# Designing a minibinder against thymidylate synthase

The target is a protein annotated as thymidylate synthase.

Target sequence: MEKIKTVKKECKIEFEEKKSKFIGYVKPVFSKEEAEEYIKYIKNLHSDATHNCSAYKINNNGLEFFKVDDDGEPSGTAGKPMGDIINYMEVSNLVVIATRYFGGIKLGAGGLVRNYAKTAKLAITEAEIIDFIDKIDLIFEIPYERLGEVEKLLKEYEAEVIDKSFLEKIVFKVKINKNFYDNLENYTFINLLDI

The binder is a 93-residue miniprotein.

Starting sequence: HEEEEELRDALKEFLRNHGDESPSEIRAALKRLLERFLRSNGFDASAERIESLLSILASFFEAVGGKLSDEDIDDLIELMNFFFEELLERRRQ

The predicted pose of the binder on its target:
């Protein structure tokens, strides 16, 4: 089972280097669409900034996305270093944005790489890395005589019961921690339904 | 401090000796240098952590291109110091 880490909270950091102001933003996101929406929000908020660079990584419900953007900085000097920091810190389900206001003193390509990496690391650290619990939807059926045992298991696993139908057999639809899916397969009276 | 100066000197010597090599040759040589440095200073970094560091360094070399100025070398050293401070913190724990 793959352990996934994300960030606890949205945050903002800032610092200055050679008169340039760097503002770092981090937000937990769980889809490509959420990441792009936040990037658009920050770009509108800082439409007067010299650059609004970004990197995001999504690992949620079996979907994986990773994207970087230099937003007009020289190729490979901003988005890629920030994405490398995301991978270095072993975190997913976040978007990192670095807003730069040029202050009149040029940073060389190496200075850009260093400061964008710094921006990402400071922002992710401030947002606090935490474990991410991946949940899945399941539909299964059980015999009536097993209802009490199954409800106890679902409570122990902290499963959310979405629907419970009393047909020829009892049909459950639940949202459950993916880590407990394999445990359910061990019960011969639980018949997983593939709709 | 002393480990940082050792690394700085090793990186400067490395860059003098490998300035005309391809990015992949430079990456391989950097990996050996990092592994040697970590081993001689008692760090136990995972292969995944080392590869992530190398990816950051590769981004630096790709951004700068083939030849490094003195300013580029200073920026590379500062980038490496940023990560070695973290490794030193981890060692004390």
């Amino acid at each position: 089972m793959e352990k996934i880490k994300t960030v606890k909270k949205e945050c903002k950091i800032e610092f200055e280097e050679k008169k340039s102001k760097f503002i770092g933003y981090v937000k937990p996101v769980f889809s490509k669409e959420e990441a792009e929406e936040y990037i658009k929000y920050i770009k509108n908020l800082h439409s007067d900034a010299t650059h609004n660079c970004s990197a995001y990584k999504i690992n949620n419900n079996g979907l994986e996305f990773f994207k970087v953007d230099d937003d007009g900085e020289p190729s490979g000097t901003a988005g890629k270093p920030m994405g490398d920091i995301i991978n270095y810190m072993e975190v997913s389900n976040l978007v990192v944005i670095a807003t730069r206001y040029f202050g009149g003193i040029k940073l060389g390509a190496g200075g850009l790489v260093r400061n964008y990496a710094k921006t990402a690391k400071l922002a992710i650290t401030e947002a606090e890395i935490i474990d991410f619990i991946d949940k899945i939807d399941l539909i299964f059926e059980i015999p009536y005589e097993r209802l009490g045992e199954v409800e106890k298991l679902l409570k122990e696993y902290e499963a959310e019961v979405i629907d419970k139908s009393f047909l020829e057999k009892i049909v459950f639809k639940v949202k459950i921690n993916k880590n407990f899916y394999d445990n359910l397969e061990n019960y011969t009276f639980i018949n997983l339904l593939d709709i | 401090h002393e480990e940082e100066e050792e690394l700085r000197d090793a990186l400067k010597e490395f860059l003098r000796n490998h300035g005309d090599e391809s990015p992949s040759e430079i990456r391989a040589a950097l990996k050996r240098l990092l592994e040697r440095f970590l081993r001689s200073n008692g760090f136990d970094a995972s292969a995944e952590r080392i590869e992530s560091l190398l990816s950051i360094l590769a981004s630096f070399f790709e951004a700068v291109g083939g030849k490094l100025s003195d300013e580029d070398i200073d920026d590379l050293i500062e980038l490496m110091n940023f990560f070695f401070e973290e490794l030193l913190e981890r060692r004390r724990q």

The target's site is largely helical, with one stretch running from Lys80 to Tyr88 and another from Ala109 to Thr125. Loop residues, including Lys18, Gly76 and Glu90, complete it. The binder meets this surface with its third and fourth helices.

All structures and binding outcomes here are computational estimates, untested by experiment. Each variant is built from, and compared with, the best design so far, called the template. Substituted residues always belong to the binder.

## Leucine in place of Ser59, glutamine in place of Glu78

Ser59 hydrogen-bonds to target Lys80 and Asp84, while Glu78 forms a salt bridge with target Arg114. The variant is predicted to bind worse and is set aside. Leu59 packs against target Lys80 and Pro81 but has no hydroxyl for hydrogen bonding, and Gln78 trades the salt bridge for a hydrogen bond. Either loss could matter.

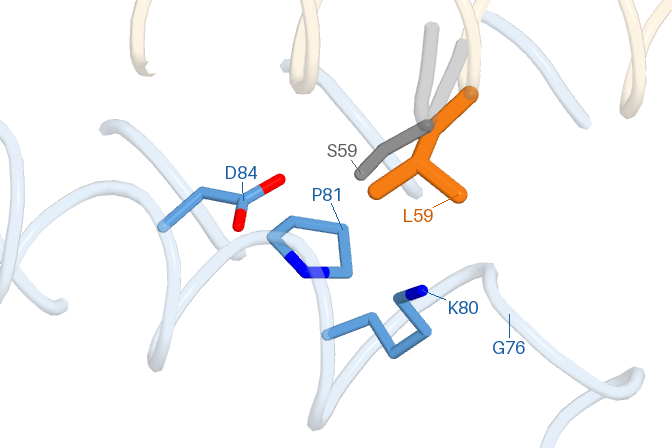
Leucine in place of Ser59 near target Lys80, Pro81 and Asp84, with the old side chain gray, the new one orange and target residues blue. Dashes in these pictures mark polar contacts in a single prediction; the description keeps to bonds found in a majority of the models.

## Lysine in place of Ile56, glutamine in place of Ser59, methionine in place of Val64

Ile56 lies against target Asp84 and Tyr88, beside the hydrogen bonds of Ser59; Val64 grazes target Ala109 and Gly110. Predicted binding is far worse, with no reliable placement of the binder. Putting a charge into a hydrophobic contact is one possible cause.

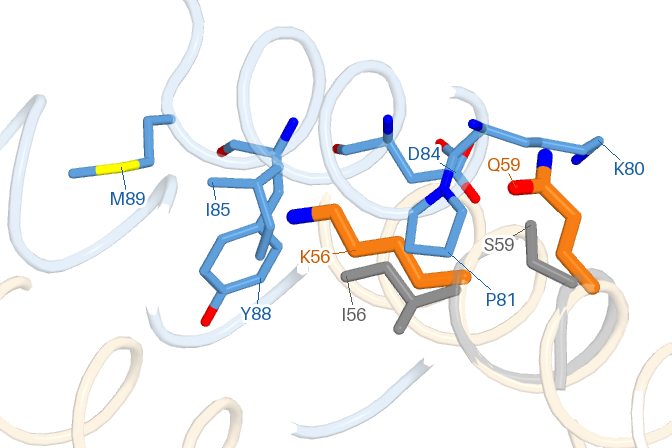
Lys56 and Gln59, overlaid on the template's pose, near target Lys80, Asp84 and Tyr88.

## Glycine in place of Arg49, tyrosine in place of Glu78, arginine in place of Leu79

Arg49 packs against and hydrogen-bonds to target Tyr88, while Glu78 and Leu79 both touch target Arg114. This variant is predicted to bind far worse, and its position on the target is uncertain. Removing an acid and adding a base beside Arg114 may cause repulsion, and glycine may weaken the third helix.

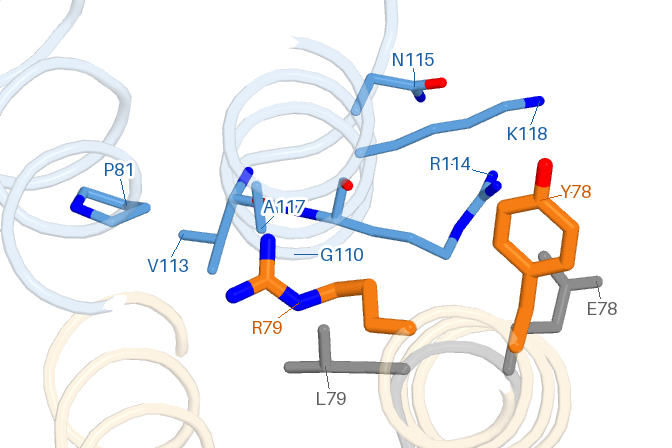
Tyr78 and Arg79, overlaid on the template's pose, near target Val113, Arg114 and Ala117.

## Glycine in place of Ala63, tyrosine in place of Leu79

Ala63 brushes target Gly76, Thr77, Ala109 and Val113, and Leu79 rests on target Arg114. The pair is predicted to bind worse. Tyr79 extends its packing to target Val113 and Ala117, but binder Ser55 loses a hydrogen bond to target Asp84. The ring may displace its neighbors, or glycine may loosen the helix.

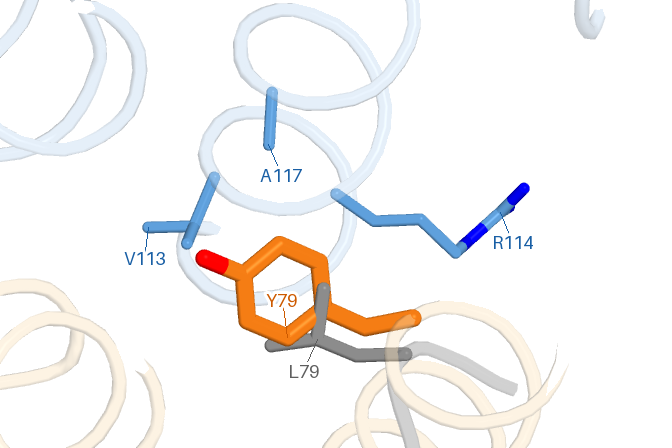
Tyrosine in place of Leu79, with target Val113, Arg114 and Ala117.

## Aspartate in place of His1, leucine in place of Phe83

His1 has no lasting contact with the target, whereas Phe83 packs against target Ile85 and Tyr88. The variant is predicted to bind better and becomes the template. Leu83 gives up Ile85 but still touches Tyr88 and adds a backbone hydrogen bond to it. The smaller side chain may let the helix settle closer, although an indirect effect of Asp1 cannot be excluded.

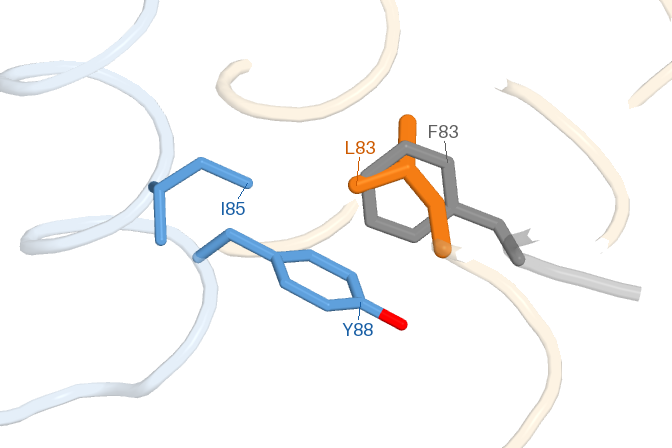
Leucine in place of Phe83, with target Ile85 and Tyr88.

## Leucine in place of Phe82

Phe82 contacts target Lys118, Lys121 and Leu122. This single substitution improves predicted binding and is carried forward. Leu82 touches target Ala117 instead of Leu122 and keeps both lysines. The gain comes even though binder Glu78 loses its salt bridge and binder Glu48 nears the like-charged target Glu90. Leucine probably fits the lysines' hydrocarbon stems better than a rigid ring does.

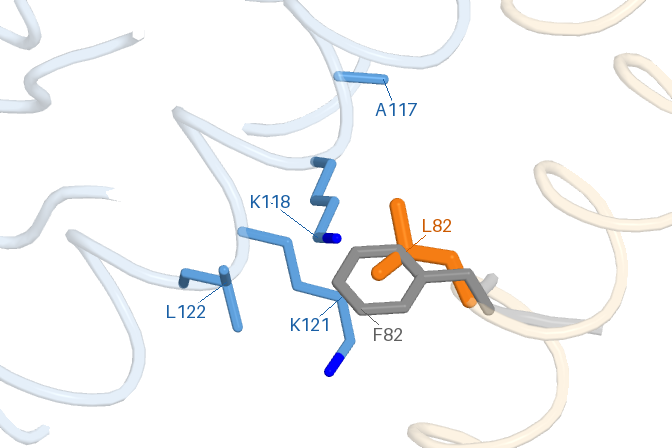
Leucine in place of Phe82, with target Ala117, Lys118, Lys121 and Leu122.

## Asparagine in place of Arg49, arginine in place of Phe60, alanine in place of Leu82

Arg49 now touches target Tyr88 and pairs with target Glu90. Phe60 covers target Gly110 and Val113, and Leu82 lies against target Ala117, Lys118 and Lys121. The prediction is for far worse binding, without a dependable model of the complex. Arg60 would bring positive charge near target Arg114, but any of these substitutions could be responsible.

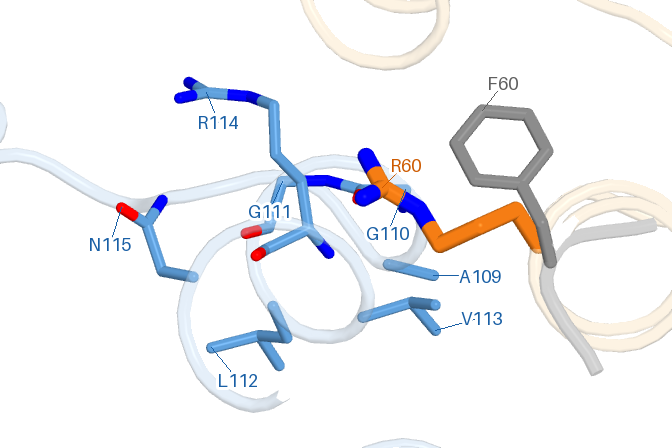
Arg60, overlaid on the template's pose, near target Gly110, Val113 and Arg114.

## Aspartate in place of Ser52, leucine in place of Glu78

Ser52 touches target Tyr88, and Glu78 leans on target Arg114. Predicted binding is essentially unchanged, so the template stays. Both contacts survive, and Asp52 approaches target Glu90 as binder Glu48 leaves it, perhaps exchanging one repulsion for another.

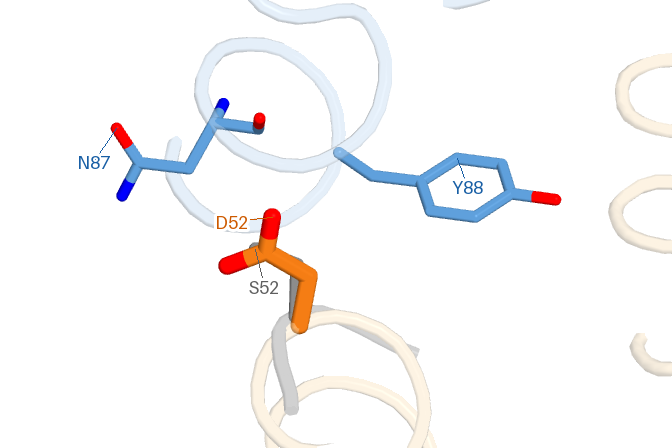
Aspartate in place of Ser52, with target Asn87 and Tyr88.

## Arginine in place of Ser52, threonine in place of Ser59, glutamine in place of Glu78

Ser52 meets target Tyr88, Ser59 bonds to target Lys80 and Asp84, and Glu78 packs against target Arg114. Together the substitutions are predicted to bind better, giving a new template. Arg52 reaches the backbone of target Asn87, and Gln78 hydrogen-bonds to Arg114, though binder Ser55 loses its bond to Asp84.

Thr59 keeps serine's hydrogen bonds and adds packing against target Lys80 and Pro81. Leu59, also paired with Gln78, offered only the packing. The comparison suggests that the hydroxyl matters, but Arg52 may account for the difference.

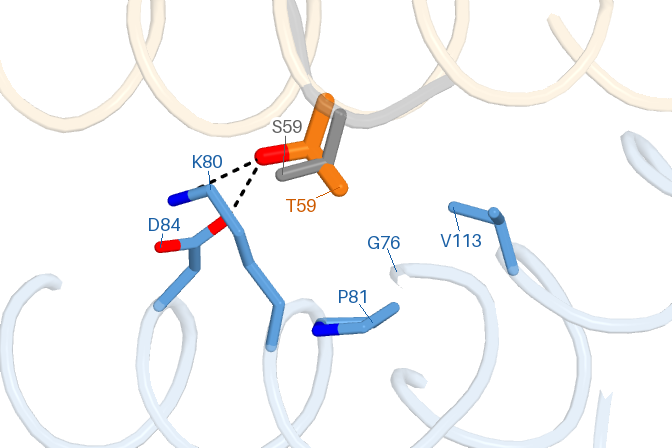
Threonine in place of Ser59, with target Lys80, Pro81 and Asp84.

## Isoleucine in place of Arg52, alanine in place of Asp75, glutamine in place of Glu85

Arg52 engages target Asn87 and Tyr88, and Glu85 skims target Lys121. Asp75 forms a salt bridge with target Arg114 and a hydrogen bond to the backbone of target Gly111. The variant is predicted to bind worse. Ile52 retains only Tyr88, Ala75 touches only target Gly110, and Gln85 makes no stable contact. The lost polar interactions are the likely cost.

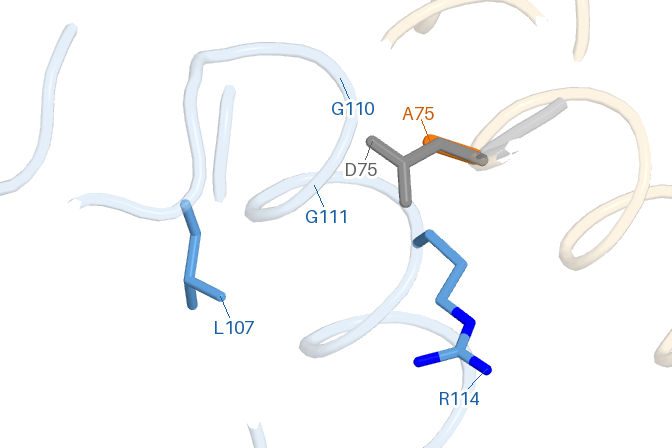
Alanine in place of Asp75, with target Gly110, Gly111 and Arg114.

## Glutamate in place of Asp70

Asp70 does not consistently touch the target. Predicted binding stays about the same, and the template is retained. Glu70 also remains out of contact and carries the same charge.

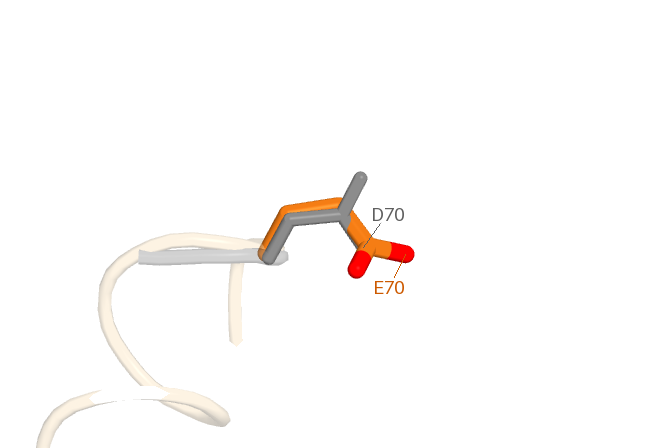
Glutamate in place of Asp70, with no target residue close enough to draw.

## Lysine in place of Ile56, tryptophan in place of Leu79, phenylalanine in place of Leu87

Ile56 packs against target Asp84 and Tyr88, Leu79 rests on target Arg114, and Leu87 grazes Tyr88. This combination is predicted to bind far worse. Lys56 loses Asp84, Trp79 moves from Arg114 to target Ala117, and Phe87 falls out of contact. Binder Arg52 also releases target Asn87. Every replacement tried at 56 or 79 so far has accompanied a decline, suggesting that both positions suit compact aliphatic residues.

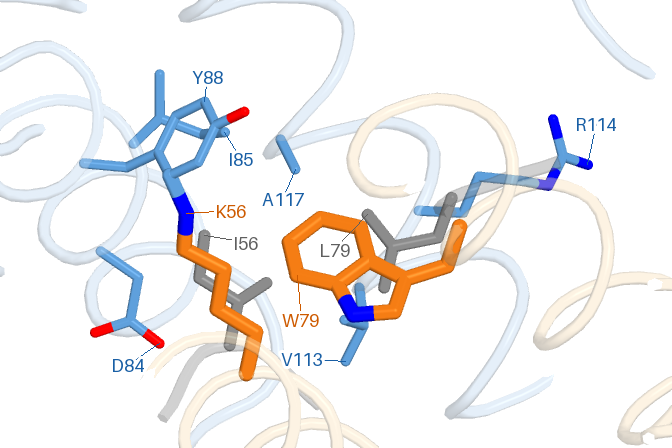
Lys56 and Trp79, with target Asp84, Tyr88, Arg114 and Ala117.

## Tyrosine in place of both Thr59 and Phe60

Thr59 bonds to target Lys80 and Asp84, while Phe60 covers target Gly110 and Val113. Far worse binding is predicted. Tyr59 hydrogen-bonds to the backbone of target Gly76 instead, so its hydroxyl probably reaches too far to serve as threonine's does. Tyr60 keeps its packing but may bury a polar group unfavorably.

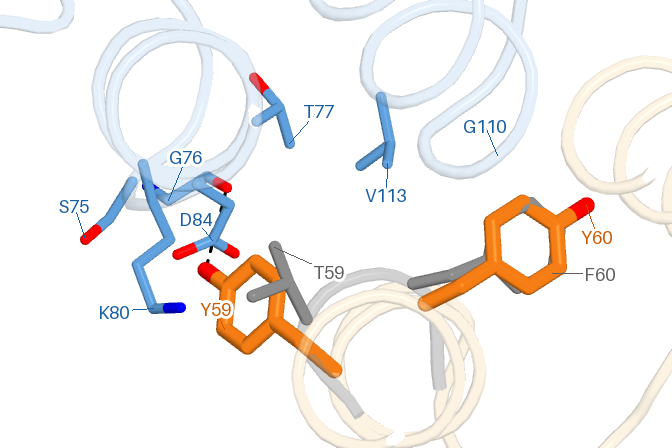
Tyr59 and Tyr60, with target Gly76, Lys80, Asp84, Gly110 and Val113.

## Methionine in place of Ile56, tyrosine in place of Asp72, leucine in place of Glu85

Ile56 contacts target Asp84 and Tyr88; Asp72 and Glu85 lightly touch target Gly110 and Lys121, respectively. The variant is predicted to bind worse. Met56 exchanges Tyr88 for target Ile85, Tyr72 settles against Gly110, and Leu85 loses contact. Binder Glu71 also loses its salt bridge with target Lys18. The new packing apparently fails to repay these losses.

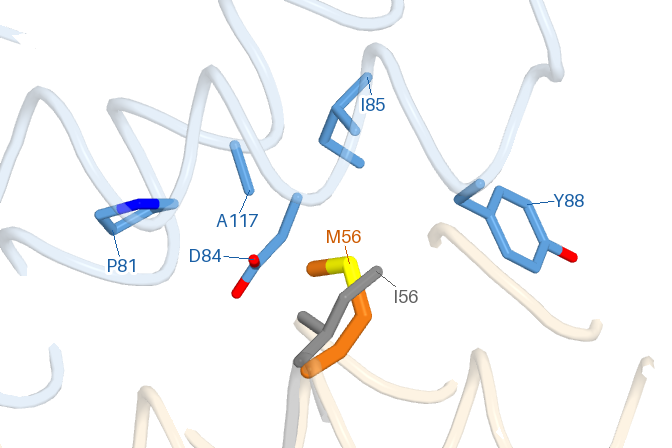
Methionine in place of Ile56, with target Asp84, Ile85 and Tyr88.

## Aspartate in place of Ser55, leucine in place of Asn81

Ser55 now only brushes target Asp84, and Asn81 has no persistent target contact. The variant is predicted to bind better and takes over as template. Neither new residue adds a contact. Binder Arg49 gains packing against target Glu90, while binder Arg52 loses its bond to target Asn87. These shifts do not clearly explain the improvement.

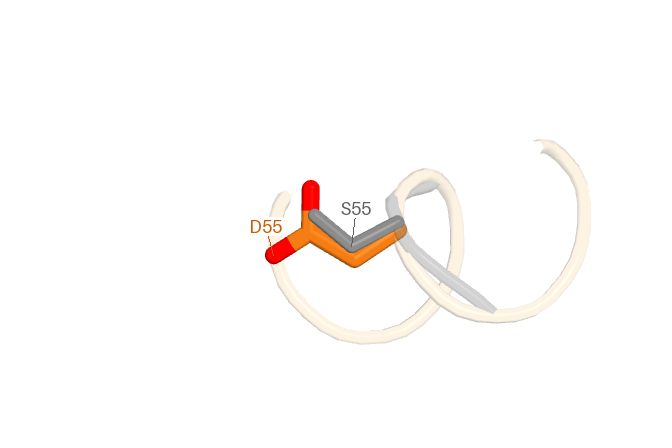
Aspartate in place of Ser55, with no target residue close enough to draw.

## Methionine in place of Ala45, alanine in place of Leu53, arginine in place of Glu89

Ala45 sits in a loop without steady target contact, Leu53 packs against target Tyr88, and Glu89 pairs with target Lys121. Predicted binding improves, and all three substitutions are kept. Met45 grazes Tyr88, Ala53 still packs against it, and Arg89 loses the salt bridge. Binder Leu82 gains a backbone hydrogen bond to Lys121, while some packing elsewhere disappears. A slight reseating of the helices may be responsible.

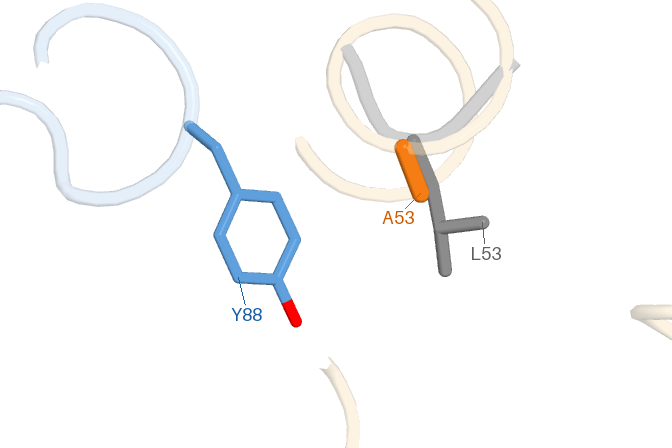
Alanine in place of Leu53, with target Tyr88.

## Glutamate in place of Ala47

Ala47 makes no regular contact with the target. The variant is predicted to bind about as well as the template and is not adopted. Glu47 likewise stays clear of the interface.

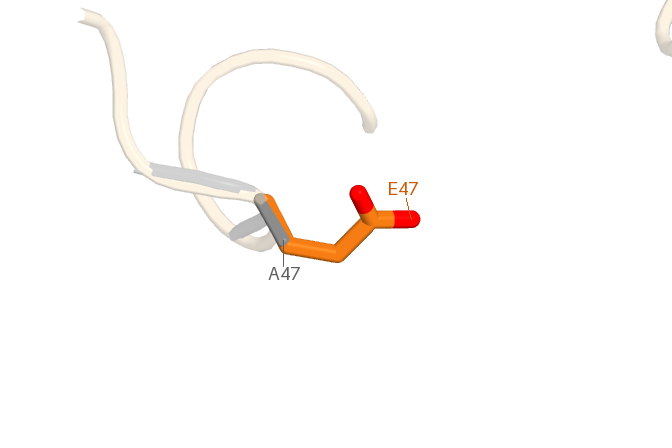
Glutamate in place of Ala47, with no target residue close enough to draw.

## The resulting design

The best design carries Asp1, Met45, Arg52, Ala53, Asp55, Thr59, Gln78, Leu81, Leu82, Leu83 and Arg89. It is predicted to bind far better than the starting design, and its interface is modelled with confidence.

Final sequence: DEEEEELRDALKEFLRNHGDESPSEIRAALKRLLERFLRSNGFDMSAERIERALDILATFFEAVGGKLSDEDIDDLIQLMLLLFEELLRRRRQ

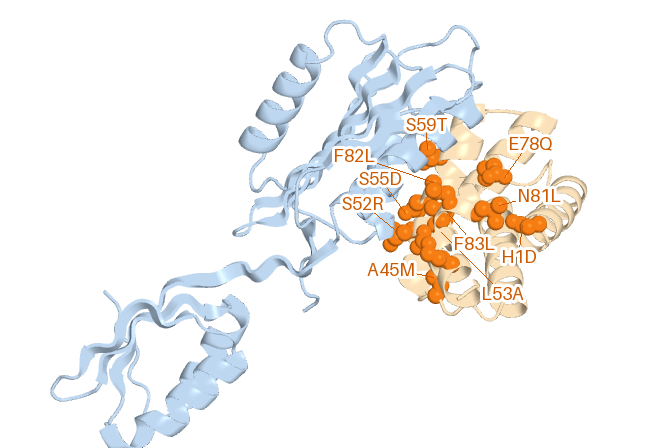
The final complex, with the target pale blue, the binder pale orange and side chains that differ from the start as orange spheres.

## What this target wants from a binder

The predictions favor surrounding target Tyr88 with binder Arg49, Arg52, Ala53, Ile56 and Leu83. They also favor phenylalanine at binder position 60, over target Gly110 and Val113, and leucine at 79 and 82, along target Arg114 and Ala117 to Lys121. Only the preference at 82 rests on an isolated substitution.

The favored polar contacts come from a small hydroxyl side chain at binder position 59, for target Lys80 and Asp84, and aspartate at 75, for target Gly111 and Arg114. Binder Glu71 pairs with target Lys18, and binder Glu85 and Glu86 with target Lys121. Position 78 appears not to need a charge.

The predictions argue against positive charge at binder positions 56, 60 and 79, aromatic rings at 59, 79 and 82, and removal of the acid at 75. Most of these cautions come from combined substitutions, but together they suggest that close fit serves this site better than added bulk.